Designing an antibody Fv against a LysR family regulator

The target, from a Streptomycetaceae LysR family transcriptional regulator: MADEVRSVMPSIRQARAALDELEDALVDREVDVPDLSAGLRVTPMGAVLVQLRPLLPTELLLIAEALRH

The starting Fv: VH: QVQLQESGPGLVKPSETLSLTCTVSGGSGFSNRYAWGWIRQPPGKGLEWIGSIKASGRTYYNPSLKSRVTISVDTSKNQFSLKMNSMTAADTAVYYCARADDEFDFDLMVFLDLRFAYWGQGTLVTVSS VL: QSALTQPPSVSGAPGQRVAISCTGSSAVNLAKTYVHWYQQLPRTAPKLLIYGNSVRASGVPDRFSGSQSGTSASLVITGLQPEDEADYFCQSTVNSGRILVFGTGTKVTVL

In silico complex, binder last:
């Protein structure tokens, strides 16, 4: 189990980097949606997924507005 | 193991700019999985995080200090630096540099948010005429 | 703008148990982040003691333990020793480590 998780460590680091890019972008655009991650999940097929916390509808609208501009 | 050493003047006049450098030796060098921080401690008081920088140059600042703080990194010299403008007597403190690790914990299956496992010895900066 | 609140001081005789609280706020919600603890002996740099709420750093005796519940975290020292007399700070983060916050600090006195 630990060895299988360590073998996907490069993918785990890529997932963290992608999350960092998203959160930095939100901060730079002053979009008040902090602390997006609820952890990682490794699927049976070996994919690494970022679990997001539940978002308020208002948070979704803030993101949508930022993407339009 | 990584070692950090602060250097700079121990005395700064009021209204002038503090400039400190942290020299990093040993360890894995500068990697974006680390953050490199400045923390200060007024004599007899608690710790205050000033800001952090990643090897990419991305900075994060304490909102209460952001207007007068600049942190920079020079990976070719194995150094990162602090500049703090408009120093006052309230800024007299021991200044520490430190490395914050954001490593994946296999037992918890999460990234542990930044912890300061490695610290410099600290340097006292006195603001006085 | 927020600090983590700790009692200014606690004391105990050798062999006793002391507990240090670390309390968050709406701005620093300890239920959604991890808490780290540092020991600072006189005239030295802080040393990482506990990380991830409850994991002891290398070389830290098992009489030190950490926990987190609700919006509060706790450091417990059992079997208090004279060498435990130090300042103790909790630390956490906001926004995935973009803002780092220290506690106000607790002086432990061994009587």
């Amino acid at each position: 189990m630990a060895d299988e998780v360590r073998s996907v460590m490069p993918s785990i680091r890529q997932a963290r980097a992608a999350l960092d890019e998203l959160e930095d972008a939100l901060v730079d655009r002053e979009v008040d949606v902090p602390d997006l991650s609820a952890g990682l999940r490794v699927t049976p097929m070996g994919a690494v997924l970022v679990q997001l916390r539940p978002l308020l509808p208002t948070e979704l609208l803030l993101i949508a507005e930022a993407l339009r501009h | 193991q990584v070692q950090l050493q602060e250097s700079g003047p121990g005395l700064v006049k009021p209204s002038e700019t503090l400039s400190l450098t942290c020299t990093v030796s040993g360890g894995s060098g500068f990697s974006n999985r680390y953050a490199w921080g400045w923390i200060r401690q007024p004599p007899g008081k608690g710790l205050e995080w000033i800001g952090s920088i990643k090897a990419s140059g991305r900075t994060y600042y304490n909102p209460s200090l952001k207007s007068r703080v600049t942190i920079s990194v020079d990976t070719s010299k194995n150094q990162f630096s602090l500049k703090m403008n408009s120093m006052t007597a309230a800024d007299t403190a021991v200044y520490y540099c430190a490395r914050a690790d954001d490593e994946f914990d296999f037992d918890l299956m999460v990234f542990l948010d930044l912890r300061f496992a490695y610290w410099g010895q600290g340097t006292l900066v006195t603001v006085s005429s | 703008q927020s600090a983590l609140t700790q009692p200014p001081s606690v004391s105990g005789a050798p062999g006793q148990r002391v507990a240090i609280s670390c309390t968050g706020s709406s701005a620093v919600n300890l239920a959604k982040t991890y808490v780290h603890w540092y020991q600072q002996l006189p005239r030295t740099a802080p040393k990482l003691l506990i990380y991830g709420n409850s994991v002891r750093a290398s070389g830290v005796p098992d009489r030190f333990s950490g926990s987190q519940s609700g919006t509060s975290a706790s450091l417990v020292i059992t079997g208090l020793q004279p060498e435990d007399e130090a300042d103790y700070f909790c630390q956490s983060t906001v926004n995935s480590g973009r803002i780092l916050v220290f506690g106000t600090g607790t002086k432990v006195t061994v009587l």

The site follows a helical stretch of the target, from hydrophobic Val5, Met9 and Ile12, through basic Arg13 and Arg16, to acidic Asp20, Glu23, Asp24 and Asp28. Beside it lie a loop with Pro34 and Asp35 and a strand with Leu40.

Every structure and outcome here is computed, and none is measured. Antibody residues are marked VH or VL and numbered sequentially along each chain; unmarked residues belong to the target. Each variant is compared with the working design, the best so far.

Variant 1. What happens with aspartate in place of VH Arg33, tyrosine in place of VH Ala35 and serine in place of VL Asn95? The arginine rests against like-charged Arg13, the alanine has no steady contact, and the asparagine touches Pro34 and hydrogen-bonds to Asp35. Prediction: The variant scores below the starting design, which stays. It has no reliable pose, so the cause is unclear.

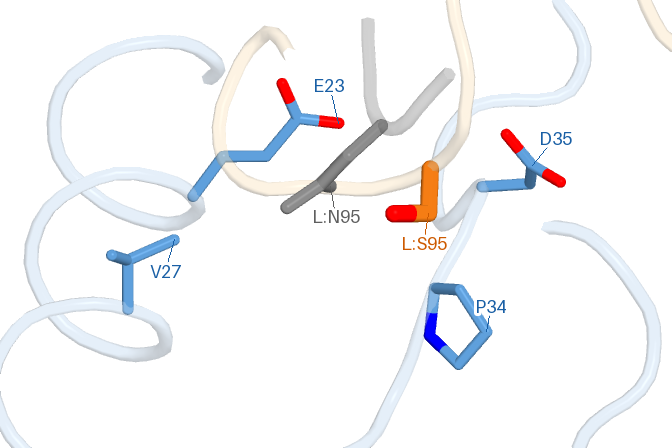
Serine in place of VL Asn95 near Pro34 and Asp35, with old side chains gray, new ones orange and target residues blue. Throughout, dashed lines are the polar contacts of just the one model drawn; the text goes by what most predictions agree on, which may be fewer bonds.

Variant 2. In CDR-H3, VH Asp102 forms a salt bridge with Arg16. What does glutamate do in its place? Prediction: It is computed to be favorable, giving a new working design. The longer acid pairs with Arg13 instead, so reach may matter, although VH Lys54 loses its bridge to Asp20.

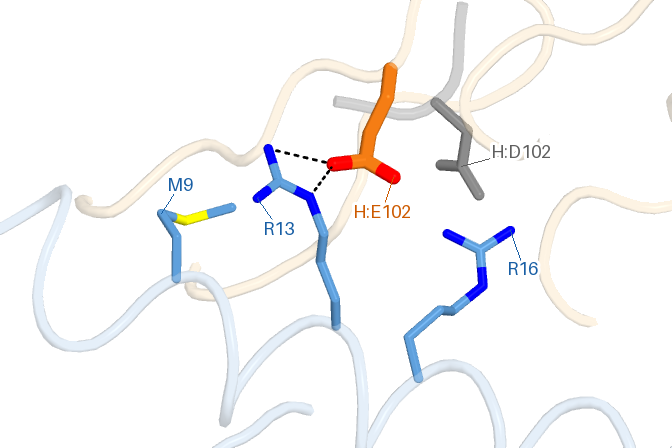
Glutamate in place of VH Asp102, with Arg13 and Arg16.

Variant 3. How about tyrosine in place of both VH Arg33 and VH Ala35, with arginine in place of VL Lys32? Of these, only VH Arg33 steadily touches the target, at Arg13. Prediction: The combination is predicted to destabilize the complex greatly and is dropped. No dependable pose emerges to explain why.

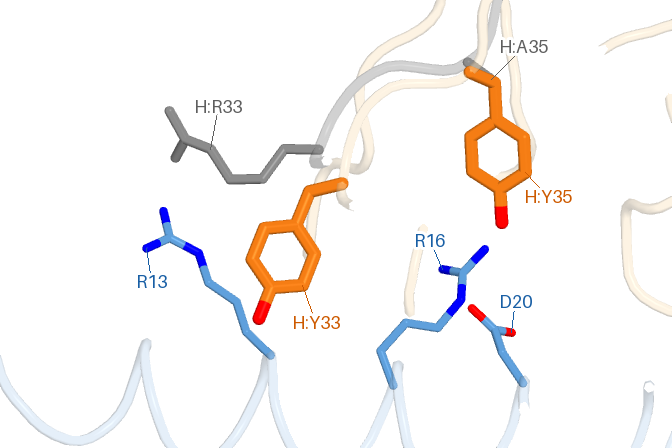
Tyrosines in place of VH Arg33 and Ala35, with Arg13, Arg16 and Asp20.

Variant 4. What if tyrosine in place of VH Arg33 comes with serine in place of VL Asn95 and arginine in place of VL Gly97? The old residues respectively touch Arg13, bond to Asp35 and make no steady contact. Prediction: This scores below the working design. The pose shifts, the tyrosine lies against Arg13 and Arg16, and the new arginine nears like-charged Arg16. The serine loses the Asp35 bond, one possible cost.

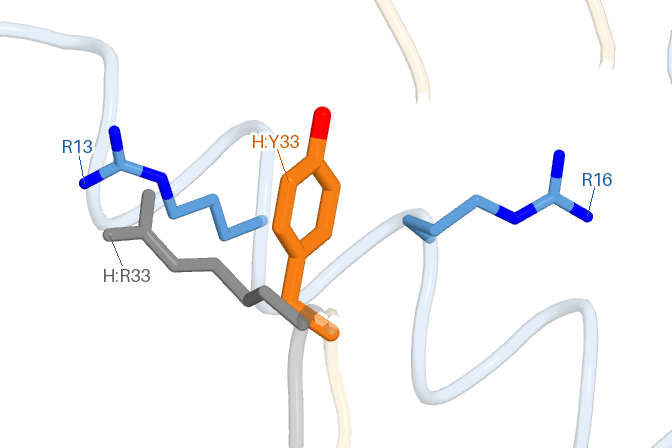
Tyrosine in place of VH Arg33 near Arg13 and Arg16, the old binder overlaid on the new pose.

Variant 5. VH Arg33 touches Arg13, VH Phe111 contacts Ile12 and Arg16, VH Asp113 pairs with Arg16, and VL Ser96 bonds to Glu23 and Asp35. What follows from aspartate, isoleucine, phenylalanine and arginine in their respective places? Prediction: The set is computed to be highly unfavorable and is discarded. The pose is uncertain; disturbing so many contacts together may be too much.

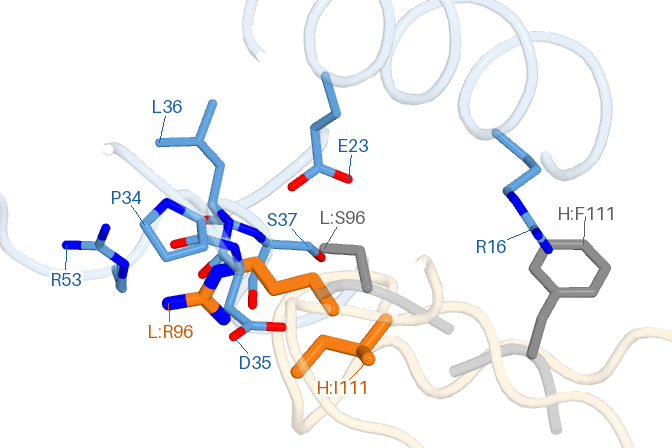
Arginine in place of VL Ser96 and isoleucine in place of VH Phe111, overlaid on the earlier pose near Arg16, Glu23 and Asp35.

Variant 6. VH Ala35, VH Glu103 and VL Gly97 all lack steady contacts. How do tyrosine, proline and arginine fare in their respective places? Prediction: Together they are predicted to boost binding, and all join the working design. The tyrosine grazes Asp20 and the proline stays clear. The arginine lies against Arg16 but bridges to Glu23, plausibly offsetting the repulsion, while VH Glu102 switches to Arg16. No mutation can be credited alone.

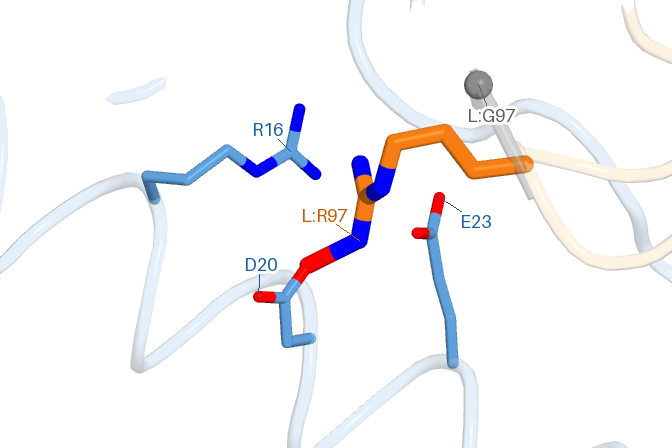
Arginine in place of VL Gly97, with Arg16, Asp20 and Glu23.

Variant 7. In CDR-L3, VL Arg97 pairs with Glu23, while VL Arg98 pairs with Asp24 and touches Glu23 and Val27. What about histidine in place of the first and leucine in place of the second? Prediction: The pair scores far below the working design, with no trustworthy pose. Removing two positive charges from an acidic patch is the likely reason.

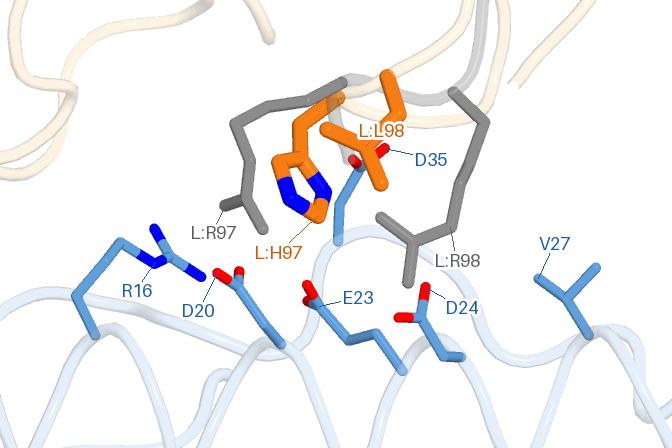
Histidine and leucine in place of VL Arg97 and Arg98, overlaid on the earlier pose near Glu23 and Asp24.

Variant 8. What comes of lysine in place of VH Arg33, near Arg13, and aspartate in place of both VH Tyr35 and VL Asn95? The latter two only brush the target, at Asp20 and the Pro34 loop respectively. Prediction: These mutations are predicted to diminish binding sharply and are dropped. VH Asp35 bridges to Arg16, but VH Glu102 leaves it for Arg13. The lysine still faces Arg13, and VL Asp95 grazes Val27. Extra acids may suit this largely acidic site poorly.

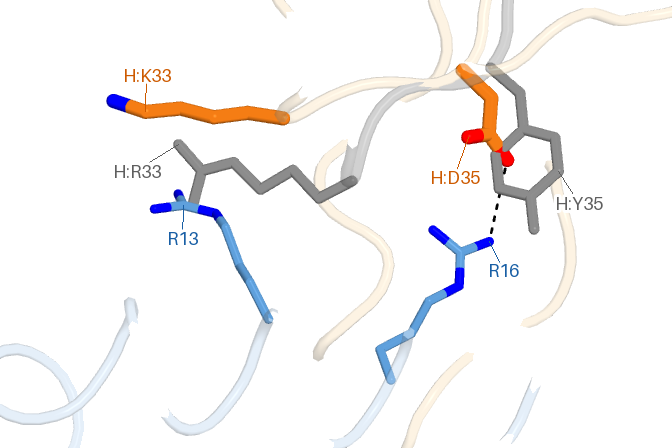
Lysine and aspartate in place of VH Arg33 and Tyr35 near Arg13 and Arg16, the old binder overlaid on the new pose.

Variant 9. VH Phe106 covers Val5, Met9 and Ile12, and VL Arg97 pairs with Glu23. What results from aspartate and histidine in their respective places? Prediction: The variant scores far below the working design and has no reliable pose. A charge on that greasy patch is probably costly, though losing the arginine could also contribute.

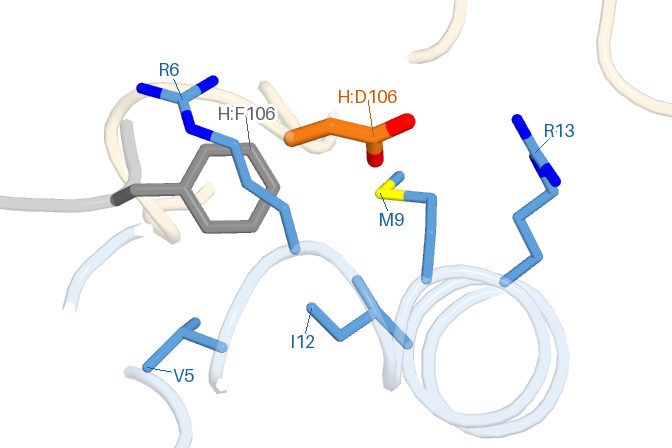
Aspartate in place of VH Phe106, overlaid on the earlier pose near Val5, Met9 and Ile12.

Variant 10. What does methionine alone do in place of VL Arg98, which pairs with Asp24 and leans on Val27? Prediction: It is predicted to destabilize the complex severely, so arginine stays. No convincing pose is found. Methionine is long but neutral, suggesting that charge matters here.

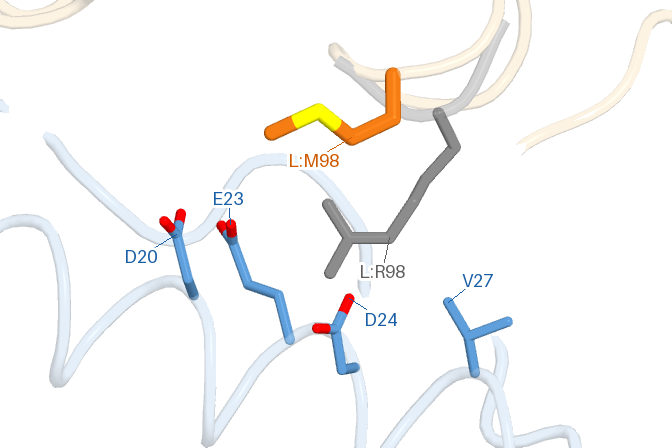
Methionine in place of VL Arg98, overlaid on the earlier pose near Asp24 and Val27.

Variant 11. VH Glu102 pairs with Arg16, and VL Arg97 with Glu23. What if aspartate and glycine return in their respective places? Prediction: The double reversion is computed to be strongly unfavorable and is set aside. The pose is uncertain, and the loss may reflect the missing Glu23 bridge, the shorter acid or both.

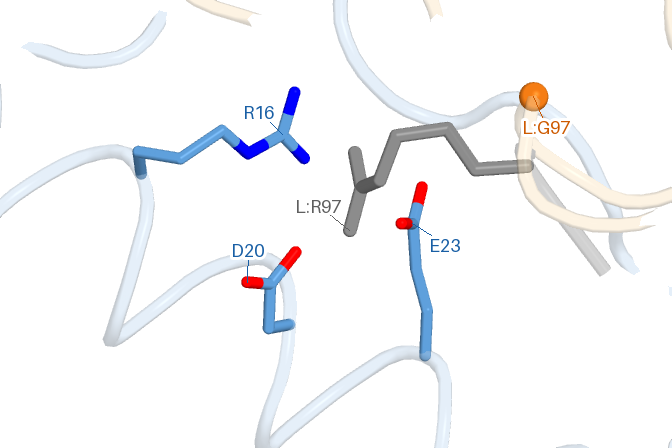
Glycine in place of VL Arg97, overlaid on the earlier pose near Arg16 and Glu23.

Variant 12. How does lysine fare in place of VL Arg98, the partner of Asp24? Prediction: It scores about level with the working design, which keeps arginine. The lysine bridges to Asp20 instead, close to Arg16. Compared with methionine, this suggests that positive charge matters more than the exact partner.

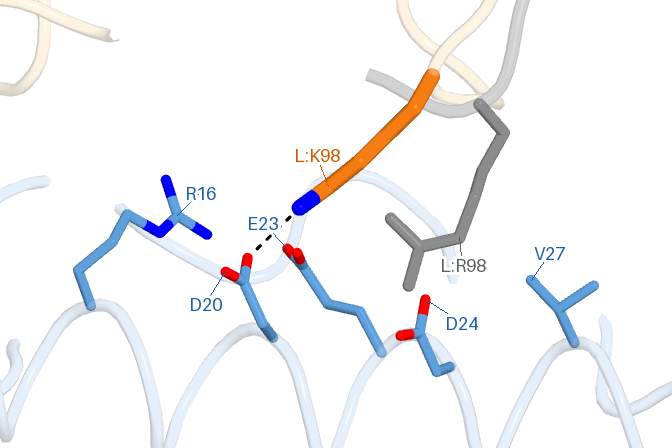
Lysine in place of VL Arg98, with Arg16, Asp20 and Asp24.

Variant 13. What about tyrosine in place of VH Arg33, with phenylalanine, arginine and phenylalanine in place of VH Asp107, Leu108 and Leu112? VH Arg33 sits near Arg13; the others lack steady contacts. Prediction: The four are predicted to stabilize the complex and are carried forward. The tyrosine lies against Arg13 and Arg16 without repelling them. The other three remain out of contact but may reshape CDR-H3, where VH Val110 now meets Gly39. Since this tyrosine also appears in variants 3 and 4, its company seems to matter.

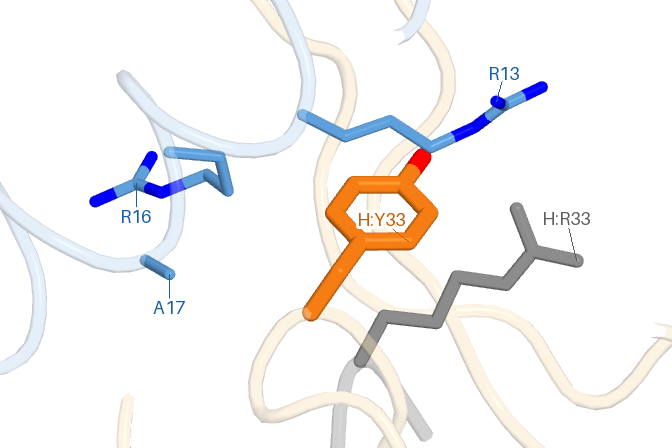
Tyrosine in place of VH Arg33, with Arg13 and Arg16.

Variant 14. VH Tyr35 now hydrogen-bonds to Asp20, while VH Glu102 pairs with Arg16 but sits near like-charged Asp20. What do arginine and aspartate do in their respective places? Prediction: This variant scores above the working design and replaces it. VH Arg35 and VL Arg97 both bridge to Asp20, and the aspartate touches Arg16 without a salt bridge. The shorter acid may ease repulsion from Asp20, though variant 2 favors glutamate in different surroundings.

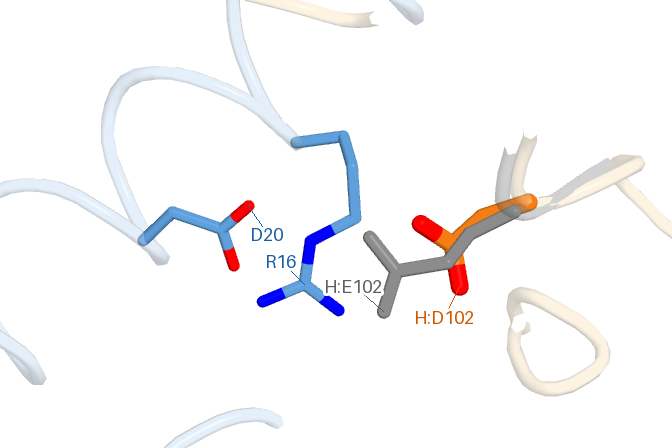
Aspartate in place of VH Glu102, with Arg16 and Asp20.

Variant 15. VH Tyr33 rests on Arg13 and Arg16. What would tryptophan do in its place? Prediction: It is predicted to diminish binding, so tyrosine stays. The larger ring touches the same arginines, VH Asp102 regains its Arg16 bridge, and VH Lys54 loses packing against Asp20. These contacts do not clearly explain the result.

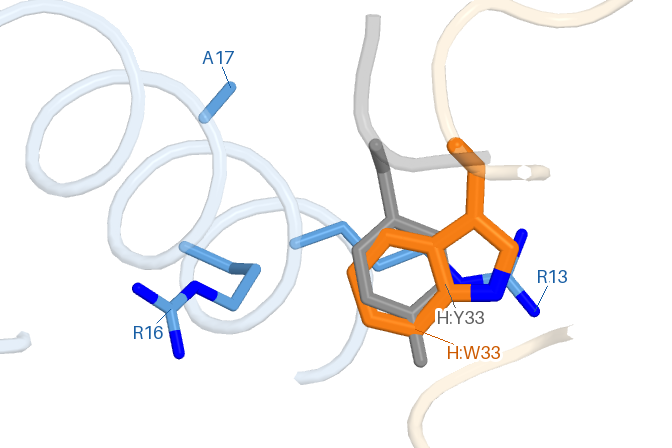
Tryptophan in place of VH Tyr33, with Arg13 and Arg16.

Variant 16. What follows from glycine in place of VH Asn32 and Arg35, glutamine in place of VH Asp102 and tyrosine in place of VH Phe104? In order, the old residues brush Ala17 and Glu21, pair with Asp20, touch Arg16, and contact Ile12 and Leu40. Prediction: The set scores far below the working design. The glutamine keeps Arg16 and the tyrosine adds a bond to the Leu40 backbone. However, the VH Arg35 bridge disappears and VH Met109 loses its backbone bond to Leu40, both plausible costs.

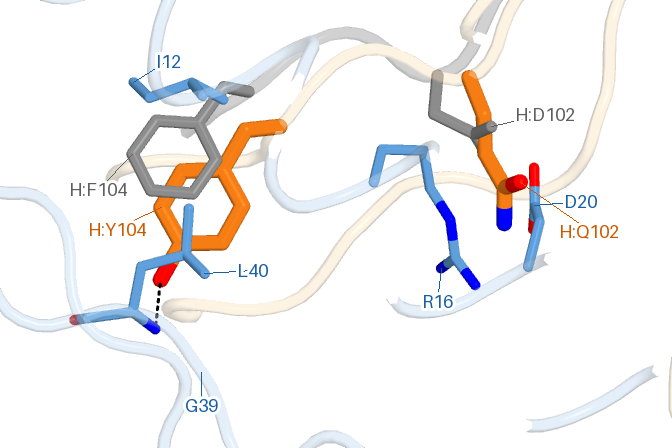
Tyrosine and glutamine in place of VH Phe104 and Asp102, with Ile12, Arg16 and Leu40.

Variant 17. VH Asn32 grazes Ala17, VH Phe104 and Phe111 both contact Ile12 and Leu40, and VL Ser96 bonds to Asp35. How do tyrosine, isoleucine, threonine and lysine fare in their respective places? Prediction: They are computed to be very unfavorable and are dropped. The pose shifts, with the tyrosine reaching Gln14 and the lysine Glu23 and Val27. Neither phenylalanine's replacement touches Leu40, and that lost hydrophobic packing may outweigh the gains.

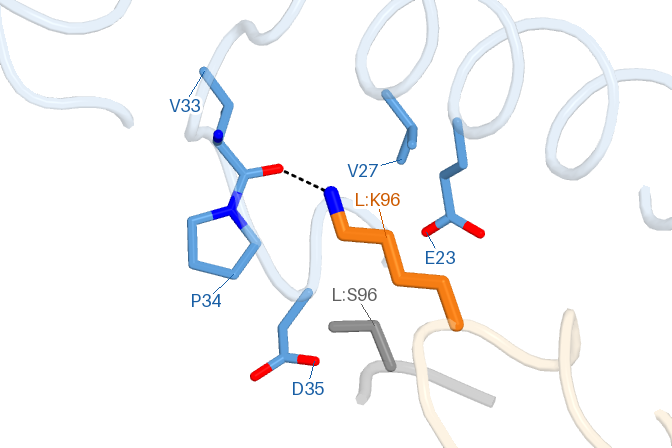
Lysine in place of VL Ser96, with Glu23, Val27 and Pro34.

Variant 18. VH Arg35 pairs with Asp20, and VL Arg98 with Asp24. What happens with isoleucine and tryptophan in their respective places? Prediction: The pair is predicted to destabilize the complex greatly and is not kept. The isoleucine makes no steady contact, and the tryptophan lies against Asp20. Other salt bridges form but apparently cannot make up for the two lost.

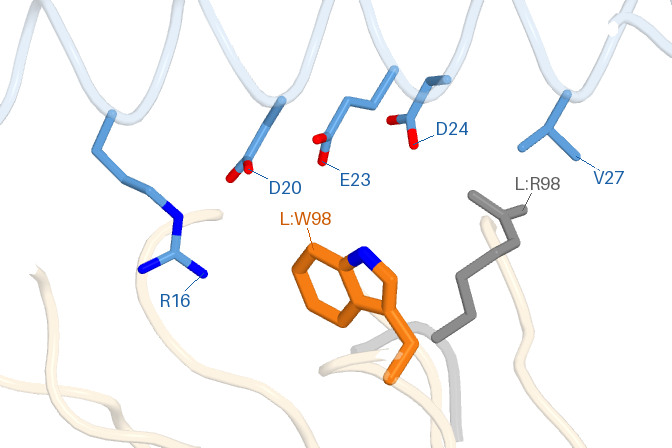
Tryptophan in place of VL Arg98, with Asp20 and Asp24.

The best design is variant 14, which includes the mutations of variants 6 and 13. It scores far above the start and has a confidently predicted interface.

Its sequence: VH: QVQLQESGPGLVKPSETLSLTCTVSGGSGFSNYYRWGWIRQPPGKGLEWIGSIKASGRTYYNPSLKSRVTISVDTSKNQFSLKMNSMTAADTAVYYCARADDPFDFFRMVFFDLRFAYWGQGTLVTVSS VL: QSALTQPPSVSGAPGQRVAISCTGSSAVNLAKTYVHWYQQLPRTAPKLLIYGNSVRASGVPDRFSGSQSGTSASLVITGLQPEDEADYFCQSTVNSRRILVFGTGTKVTVL

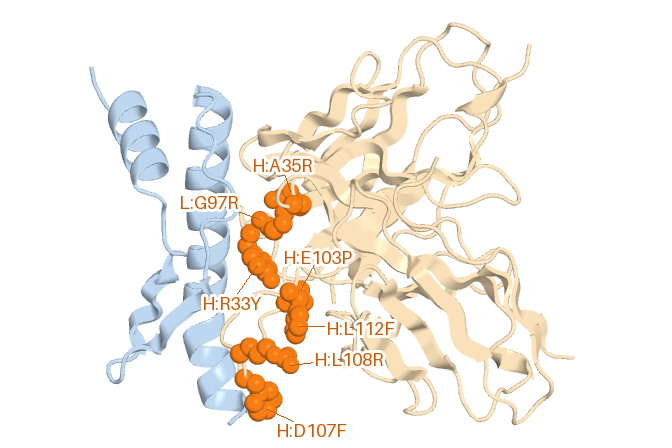
The final complex, with the target pale blue, the binder pale orange and side chains that differ from the start as orange spheres.

The predictions favor a binder that meets each part of this site with matching chemistry. The acidic patch wants positive charge: VH Arg35, VH Lys54 and VL Arg97 at Asp20, and VH Arg58 and VL Arg98 at Asp24, with VH Arg58 also reaching Asp28. The evidence is clearest at VL position 98, where lysine serves about as well and methionine does not. Arg13 and Arg16 take tyrosine at VH position 33 in preference to tryptophan, with an acid at VH position 102 whose preferred length seems to depend on its neighbors.

The hydrophobic patch of Val5, Met9, Ile12 and Leu40 is covered by VH Phe104, Phe106 and Phe111, though none is tested alone. VH Met109 adds a backbone bond to Leu40, and VL Ser96 bonds to Asp35. The predictions argue against neutralizing the arginines that face the acidic patch, and against trading those phenylalanines for smaller or charged side chains, even when new contacts appear elsewhere.